The target is a MarR family protein from Micrococcales: MSNREEHLLSVLRVAAEAQSQLESALRPLDLTVDGWRVLMTIRAAPGASMAEVIEALVIPASSATRVVDGLVDLGAVFRTPAPEDRRRVTLRLSAEGVRRLRRAQDVIRAIEPRDLGSPLPD

The starting binder is a nanobody (VHH): EVQLVESGGGLVQTGGSLRLSCTASGSISRFYQMGWYRQVPGTQYELVAGINSGGITYYEDSVKGRFTISRDNAKNTLYLQMNSLKPEDTGMYYCAGIEAGSEEFSWGQGTQVTVSS

Predicted structure:
Amino acid sequence: MSNREEHLLSVLRVAAEAQSQLESALRPLDLTVDGWRVLMTIRAAPGASMAEVIEALVIPASSATRVVDGLVDLGAVFRTPAPEDRRRVTLRLSAEGVRRLRRAQDVIRAIEPRDLGSPLPD
Amino acid sequence: EVQLVESGGGLVQTGGSLRLSCTASGSISRFYQMGWYRQVPGTQYELVAGINSGGITYYEDSVKGRFTISRDNAKNTLYLQMNSLKPEDTGMYYCAGIEAGSEEFSWGQGTQVTVSS
Repeated sequence: MSNREEHLLSVLRVAAEAQSQLESALRPLDLTVDGWRVLMTIRAAPGASMAEVIEALVIPASSATRVVDGLVDLGAVFRTPAPEDRRRVTLRLSAEGVRRLRRAQDVIRAIEPRDLGSPLPD
Repeated sequence: EVQLVESGGGLVQTGGSLRLSCTASGSISRFYQMGWYRQVPGTQYELVAGINSGGITYYEDSVKGRFTISRDNAKNTLYLQMNSLKPEDTGMYYCAGIEAGSEEFSWGQGTQVTVSS
């Protein structure tokens, strides 16, 4: 196995472990991992478009739409025309969205970090 | 294309009330999110109130407690009840809606609301 192949497998393993931990921590908050990622994206860039969300999450457009619609149903996100151009659709966090992000941060902070540098078992 | 038509605007004194209505050429239940927006000419569009398909409402801080958005799917109508009106509420009010999976809002032509002191 090449060093490149080992590196890619390690990246995939770490990502899968993080995904699993996030899913477990966020489930009691009725929030998916992709939902949390969308909320984080909008917080970092208020007024983000759907295109910017899709690019940030690296997921299919239909999946991003479904995630955003779910957050709208929860009252965490709303679509609004850009203030300068009503033809442009932007995404905003509601007050509820901000509160949900704070709760998500609390549960994520409680996740035990994986011990870096631990020997791999054989 | 879905057409949205607003009505109920007019001239009212400070402290008065108005009820705006918005009807759609198709069913309003197709809109995943609808709302009322306002503009004083030469300024940016401001969200006044929104409602999603599940009935969760959103309000601009300056109208909370005074305005109520509601949706009646049986009458195919979106409403905005505006109470305790102030001169700063003056503007052109637009109904807008967006369907699930759409990248664009459908807009009405607007109805003028003018609040005199």

Residues are numbered sequentially along each chain, without an antibody numbering scheme. The site on the target includes a helical patch (Asp69, Val72, Asp73, Leu74), strand residues (Phe78 to Pro81, Val89) and loop residues (Gly75, Pro83, Arg86). The nanobody meets it with all three complementarity-determining regions (CDRs) and part of its framework. All structures and binding changes here are computed by a model that evaluates predicted interfaces, and none is measured. Each variant is compared with the parent, the best design up to that point.

## Ile56Asn

The binder's Ile56, in CDR2, lies against the target's Leu74 and Gly75. With asparagine here, predicted binding is reduced. The model cannot place this variant reliably, so its contacts are unknown. A polar amide is plausibly a poor replacement for a hydrocarbon side chain on this patch.

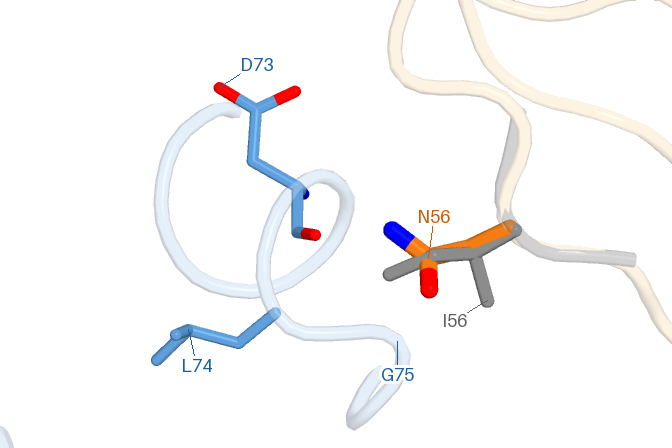
Ile56Asn, laid onto the parent's pose near Asp73, Leu74 and Gly75, with the old side chain gray, the new one orange and target residues blue. The close-ups each come from a single predicted structure, whose polar contacts are dashed; only those that persist from model to model count as bonds in the text.

## Gln33Asp

In CDR1, Gln33 touches the target's Phe78 and Arg79 and hydrogen-bonds to the Arg79 backbone. Aspartate leaves predicted binding essentially unchanged. It keeps the hydrogen bond, forms a salt bridge with Arg79 and trades Phe78 for Val72. Other contacts shift too, with the binder's Tyr32 losing the target's Asp73, so gains and losses may cancel.

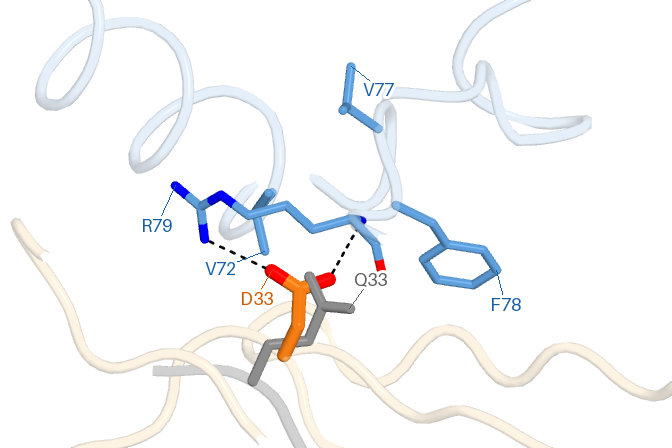
Gln33Asp with the target's Val72, Phe78 and Arg79.

## Tyr32Ile

Tyr32, also in CDR1, rests on the target's Asp69, Val72 and Asp73, hydrogen-bonding to Asp73 and the Asp69 backbone. The isoleucine variant is predicted to bind more tightly and becomes the parent. Ile32 retains only the packing against Asp69 and Val72, while the backbone of Gly101 in CDR3 gains a hydrogen bond to Asp69. Removing the bulky ring may let the loops settle more comfortably against the helix.

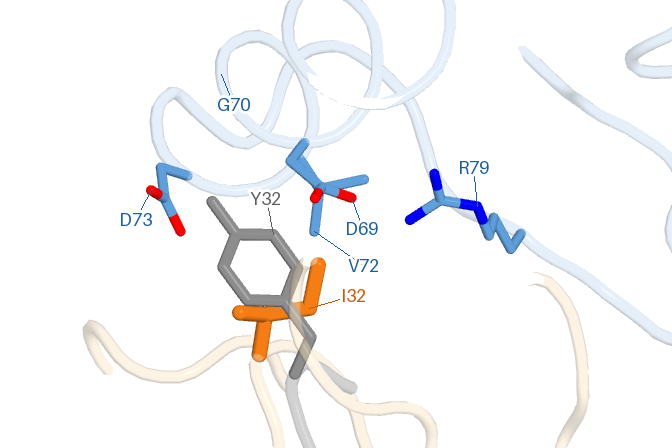
Tyr32Ile with the target's Asp69, Val72 and Asp73.

## Phe105Tyr

Phe105 in CDR3 nestles among the target's Arg79, Thr80, Pro81 and Val89. Adding a hydroxyl reduces predicted binding. Tyrosine keeps all four contacts and adds hydrogen bonds to the Arg79 and Thr80 backbones, so the contacts alone do not explain the loss. One possibility is that stripping water from the hydroxyl costs more than these bonds repay.

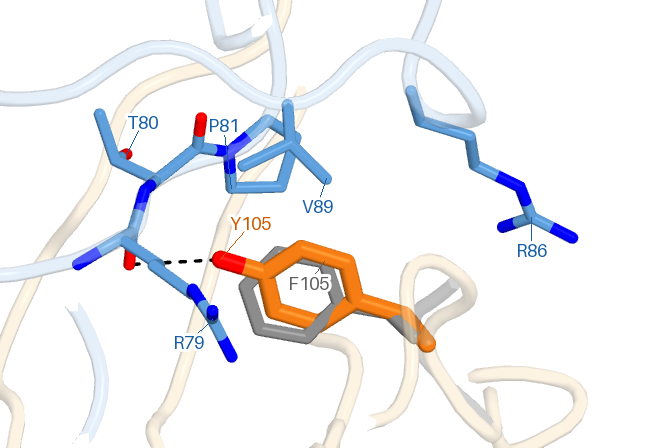
Phe105Tyr with the target's Arg79, Thr80, Pro81 and Val89.

## Tyr58Asp

In the parent, Tyr58 of CDR2 leans on the target's Phe78. With aspartate, predicted binding is improved, and this substitution is carried forward alongside Ile32. Asp58 still touches Phe78, but also reaches the target's Ser94, forms a salt bridge with Arg92 and hydrogen-bonds to the Ala95 backbone. The binder's Leu47 and Tyr59 engage Arg92 as well, although its Tyr45 loses a hydrogen bond to Arg86. The carboxylate appears to bring a positively charged part of the target into the interface.

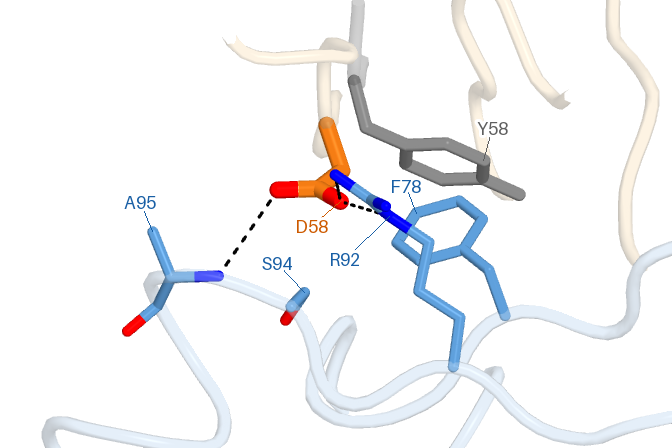
Tyr58Asp with the target's Phe78, Arg92, Ser94 and Ala95.

## Asp58Asn

Asparagine has nearly the same shape as the binder's Asp58, which pairs with the target's Arg92, but carries no charge. This variant is predicted to bind more weakly. Asn58 stays against Phe78 and Ser94, but the salt bridge and the Ala95 hydrogen bond disappear, as do the contacts of the binder's Leu47 and Tyr59 with Arg92. Shape alone seems insufficient here.

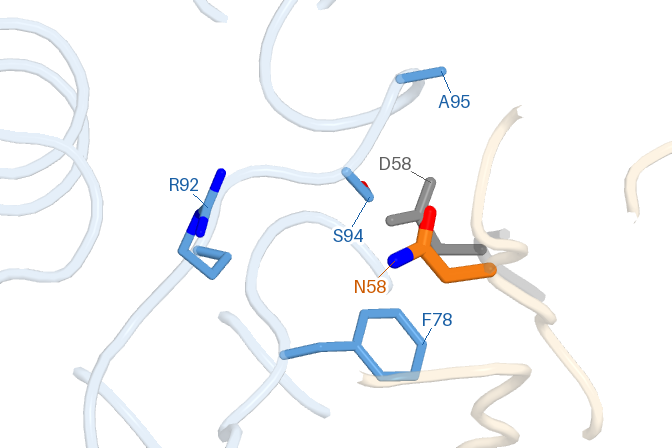
Asp58Asn with the target's Phe78, Arg92, Ser94 and Ala95.

## Ile32Ala

The binder's Ile32 touches the target's Asp69 and Val72. Trimming it to alanine leaves predicted binding about the same, and the parent keeps isoleucine. Ala32 only grazes Val72, and Glu103 of CDR3 loses contact with the target's Met50 and Thr65. The earlier gain at position 32 therefore probably owes more to removing tyrosine than to isoleucine's own packing.

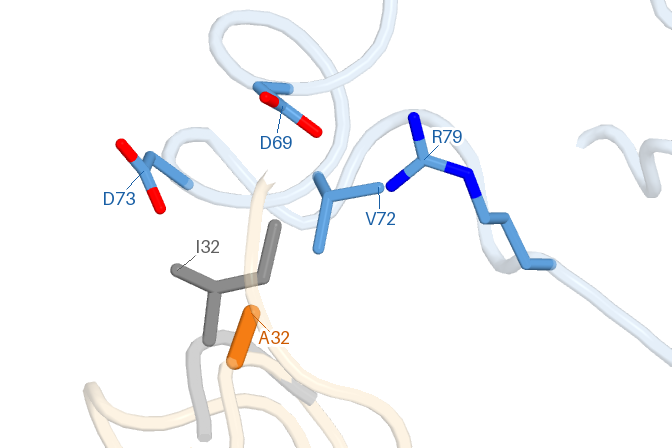
Ile32Ala with the target's Asp69 and Val72.

## Ile32Tyr

This substitution restores the original tyrosine beside the target's Asp69 and Val72, now with Asp58 present in the binder. Predicted binding is reduced. Tyr32 hydrogen-bonds to Asp69 and Arg79, but the binder's Asn52 stops packing against Val72, and its Glu103 loses a hydrogen bond to Thr65. In both backgrounds, the large ring seems to fit less well despite its extra hydrogen bonds.

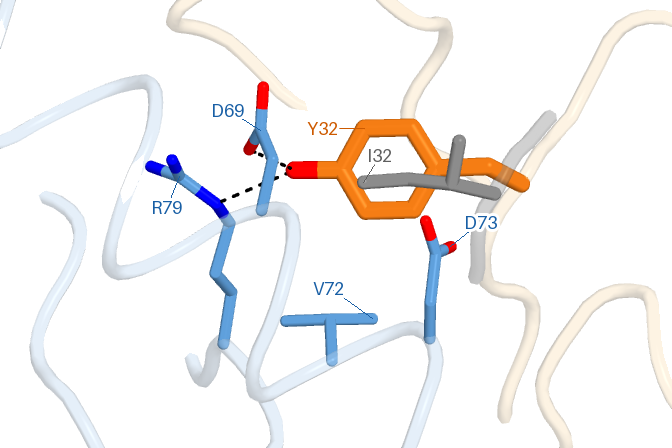
Ile32Tyr with the target's Asp69, Val72 and Arg79.

## Ala100Lys

Ala100 in CDR3 makes only glancing contact with the target's Asp69. Lysine has no appreciable effect on predicted binding. It too merely brushes Asp69 and forms no salt bridge, a reminder that nearby opposite charges need not pair.

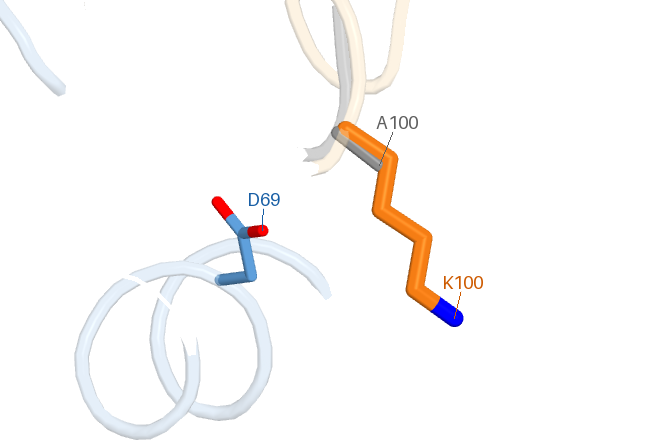
Ala100Lys with the target's Asp69.

## Gly50Phe

Gly50 in CDR2 is just within reach of the target's Phe78. Placing phenylalanine here reduces predicted binding. The new ring does meet Phe78, but the binder's Asp58 loses its salt bridge with Arg92, and its Tyr37 and Asn52 lose packing against Thr80 and Val72. The added bulk probably displaces more useful contacts than it creates.

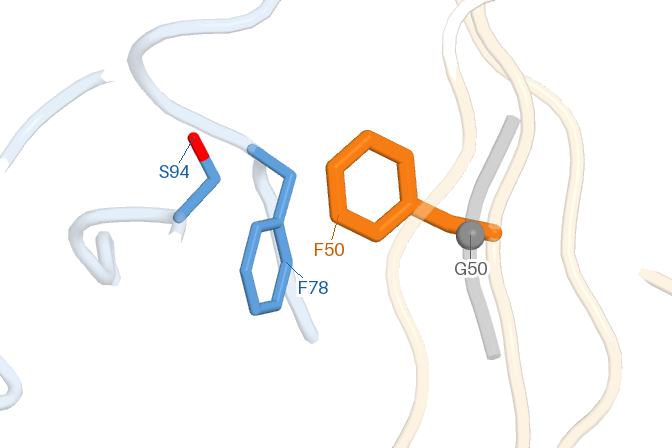
Gly50Phe with the target's Phe78 and Ser94.

## Tyr59Leu

Tyr59 in CDR2 hydrogen-bonds to the target's Arg92 through its own backbone. With leucine, predicted binding is unchanged. The bond survives, as expected for an interaction that does not use the side chain. Next door, the binder's Asp58 exchanges its Ala95 hydrogen bond for packing against Arg92.

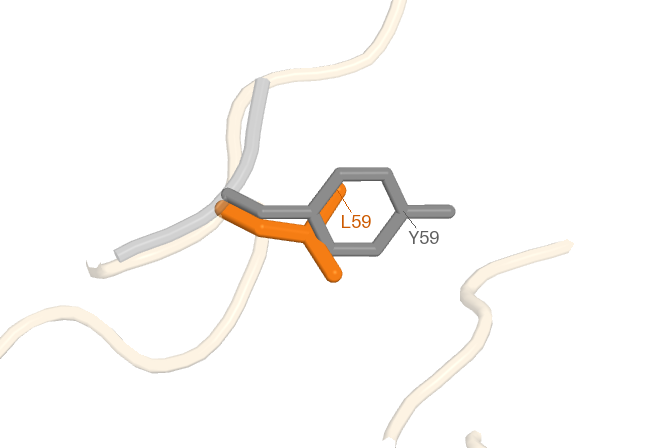
Tyr59Leu, with no target residue close enough to be drawn.

## Thr57Val

Thr57 in CDR2 lies at the fringe of the target's Phe78. Valine, which replaces its hydroxyl with a methyl group, is predicted to bind about as well. The contact remains marginal, suggesting that neither group contributes much to the interface.

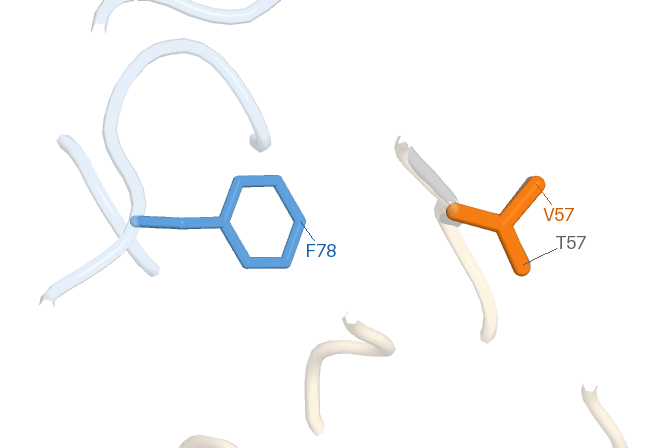
Thr57Val with the target's Phe78.

## Asn52Pro

Asn52 in CDR2 sits against the target's Val72 and hydrogen-bonds to the backbones of Val72 and Asp73. The proline variant is predicted to bind far more weakly. Pro52 touches Asp73, Gly75 and Phe78 but cannot donate hydrogen bonds. The binder's Ser53 and Gly54 form new bonds to Asp73, while its Ile56 loses Gly75 and its Tyr59 loses Arg92. The missing amide is a likely cause, perhaps compounded by a reshaped loop.

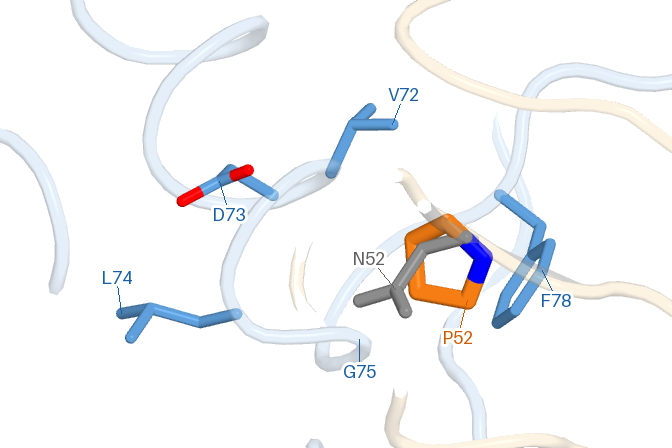
Asn52Pro with the target's Val72, Asp73, Gly75 and Phe78.

## Ser53Met

Ser53 in CDR2 skims the target's Asp73. Predicted binding holds steady when it becomes methionine. The longer side chain finds no consistent partner on the target and probably faces solvent.

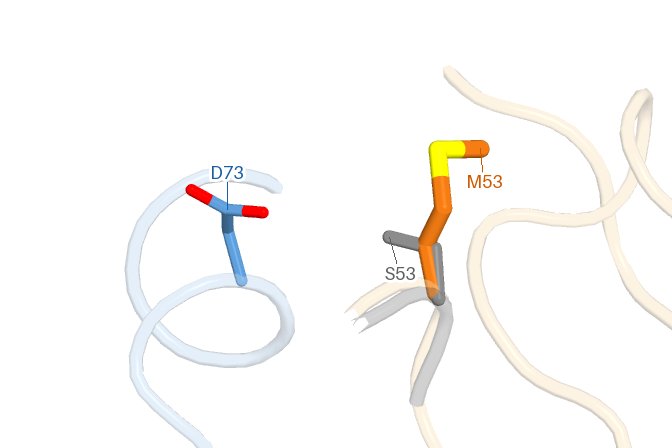
Ser53Met with the target's Asp73.

## Asp58Gly

Glycine removes the side chain through which the binder's Asp58 engages the target's Phe78, Arg92, Ser94 and Ala95. Predicted binding is reduced. Only a faint contact with Phe78 remains, and the binder's Glu103 also loses its salt bridge with Arg79. The benefit of Tyr58Asp thus seems to require the aspartate itself, beyond removal of the ring.

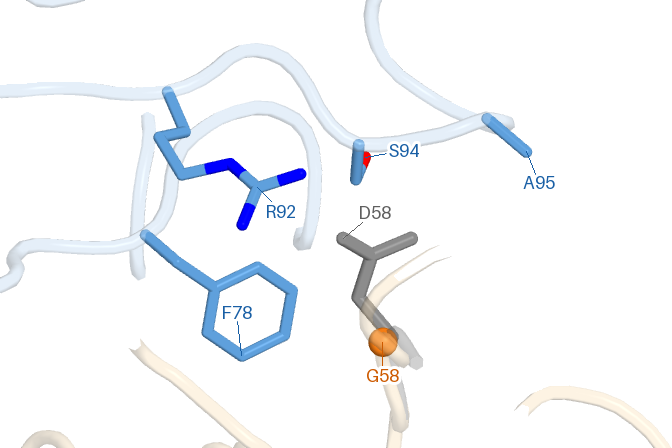
Asp58Gly with the target's Phe78, Arg92, Ser94 and Ala95.

## Asn52Ile

Isoleucine offers a nonpolar side chain where the binder's Asn52 hydrogen-bonds to the target's Val72 and Asp73 backbones. Predicted binding is greatly reduced. Ile52 contacts Val72, Asp73 and Phe78 but makes neither bond, and the binder's Glu103 loses Met50 and its Arg79 salt bridge. Since isoleucine lacks proline's backbone constraint, the loss of the amide is the simplest explanation for both results.

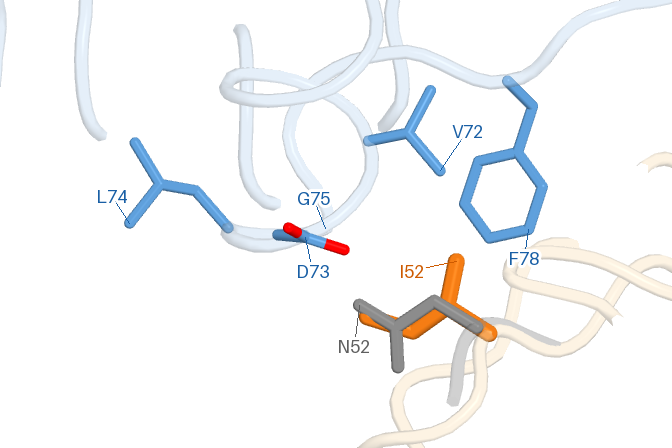
Asn52Ile with the target's Val72, Asp73 and Phe78.

## Ala100His

Histidine puts a polar ring in place of the binder's Ala100, at the edge of the target's Asp69. Predicted binding is unchanged. His100 only brushes Asp69 and Asp73, while the binder's Ile32 gains contact with Asp73. Like lysine, it seems too peripheral to exploit these acidic residues.

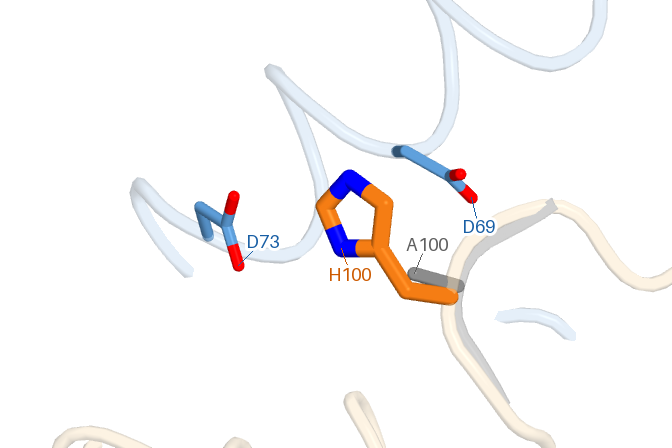
Ala100His with the target's Asp69 and Asp73.

## Asp58Gln

Glutamine is longer than the binder's Asp58 and offers a neutral amide where the carboxylate meets the target's Arg92. The variant is predicted to bind more weakly. Gln58 preserves the Phe78 and Ser94 contacts and even the Ala95 hydrogen bond, but not the salt bridge. The binder's Tyr59 and Glu103 also lose their bonds to Arg92 and Arg79, respectively. Negative charge is the feature missing from every alternative tried at position 58.

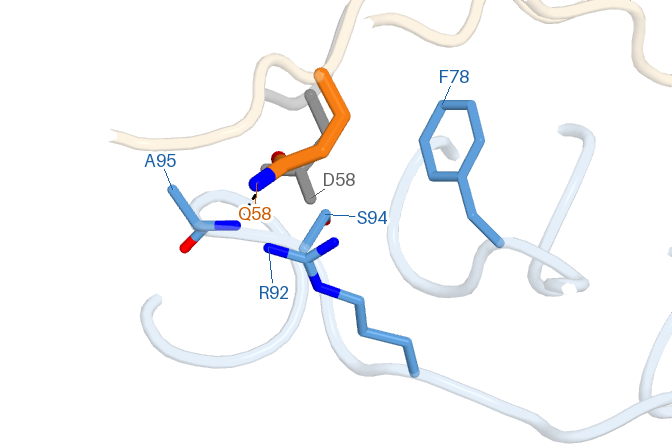
Asp58Gln with the target's Phe78, Arg92, Ser94 and Ala95.

## The resulting design

The best design overall carries Tyr32Ile and Tyr58Asp. It has a confidently modelled interface and is predicted to bind far more tightly than the starting nanobody.

Its sequence is: EVQLVESGGGLVQTGGSLRLSCTASGSISRFIQMGWYRQVPGTQYELVAGINSGGITDYEDSVKGRFTISRDNAKNTLYLQMNSLKPEDTGMYYCAGIEAGSEEFSWGQGTQVTVSS

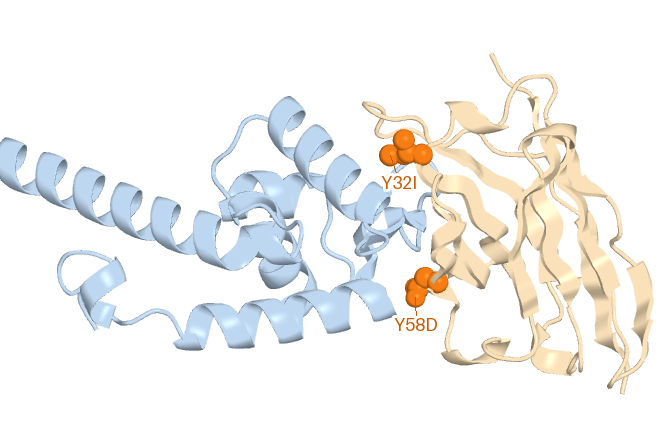
The final complex, with the target pale blue, the binder pale orange and the side chains of Tyr32Ile and Tyr58Asp as orange spheres.

## What this target wants from a binder

The predictions favor two specific polar side chains in CDR2: asparagine at 52, bonding to the target's backbone at Val72 and Asp73, and aspartate at 58, pairing with the target's Arg92. Around them they favor nonpolar residues, namely isoleucine or alanine at 32, isoleucine at 56 and phenylalanine at 105, with glycine leaving room at 50. The binder's Glu103 and framework residues Tyr37, Gln44, Tyr45, Leu47 and Trp107 also contact the target, but their contributions are untested.

Binder positions 33, 53, 57, 59 and 100 tolerate the substitutions tried, without predicted gain. The changes to avoid are nonpolar residues at 52, uncharged residues at 58, aromatic bulk at 32 or 50, an amide at 56 and a hydroxyl on the ring at 105. On this surface, an added hydrogen bond or packing contact does not by itself improve predicted binding, and each is best judged together with what the rest of the interface gives up.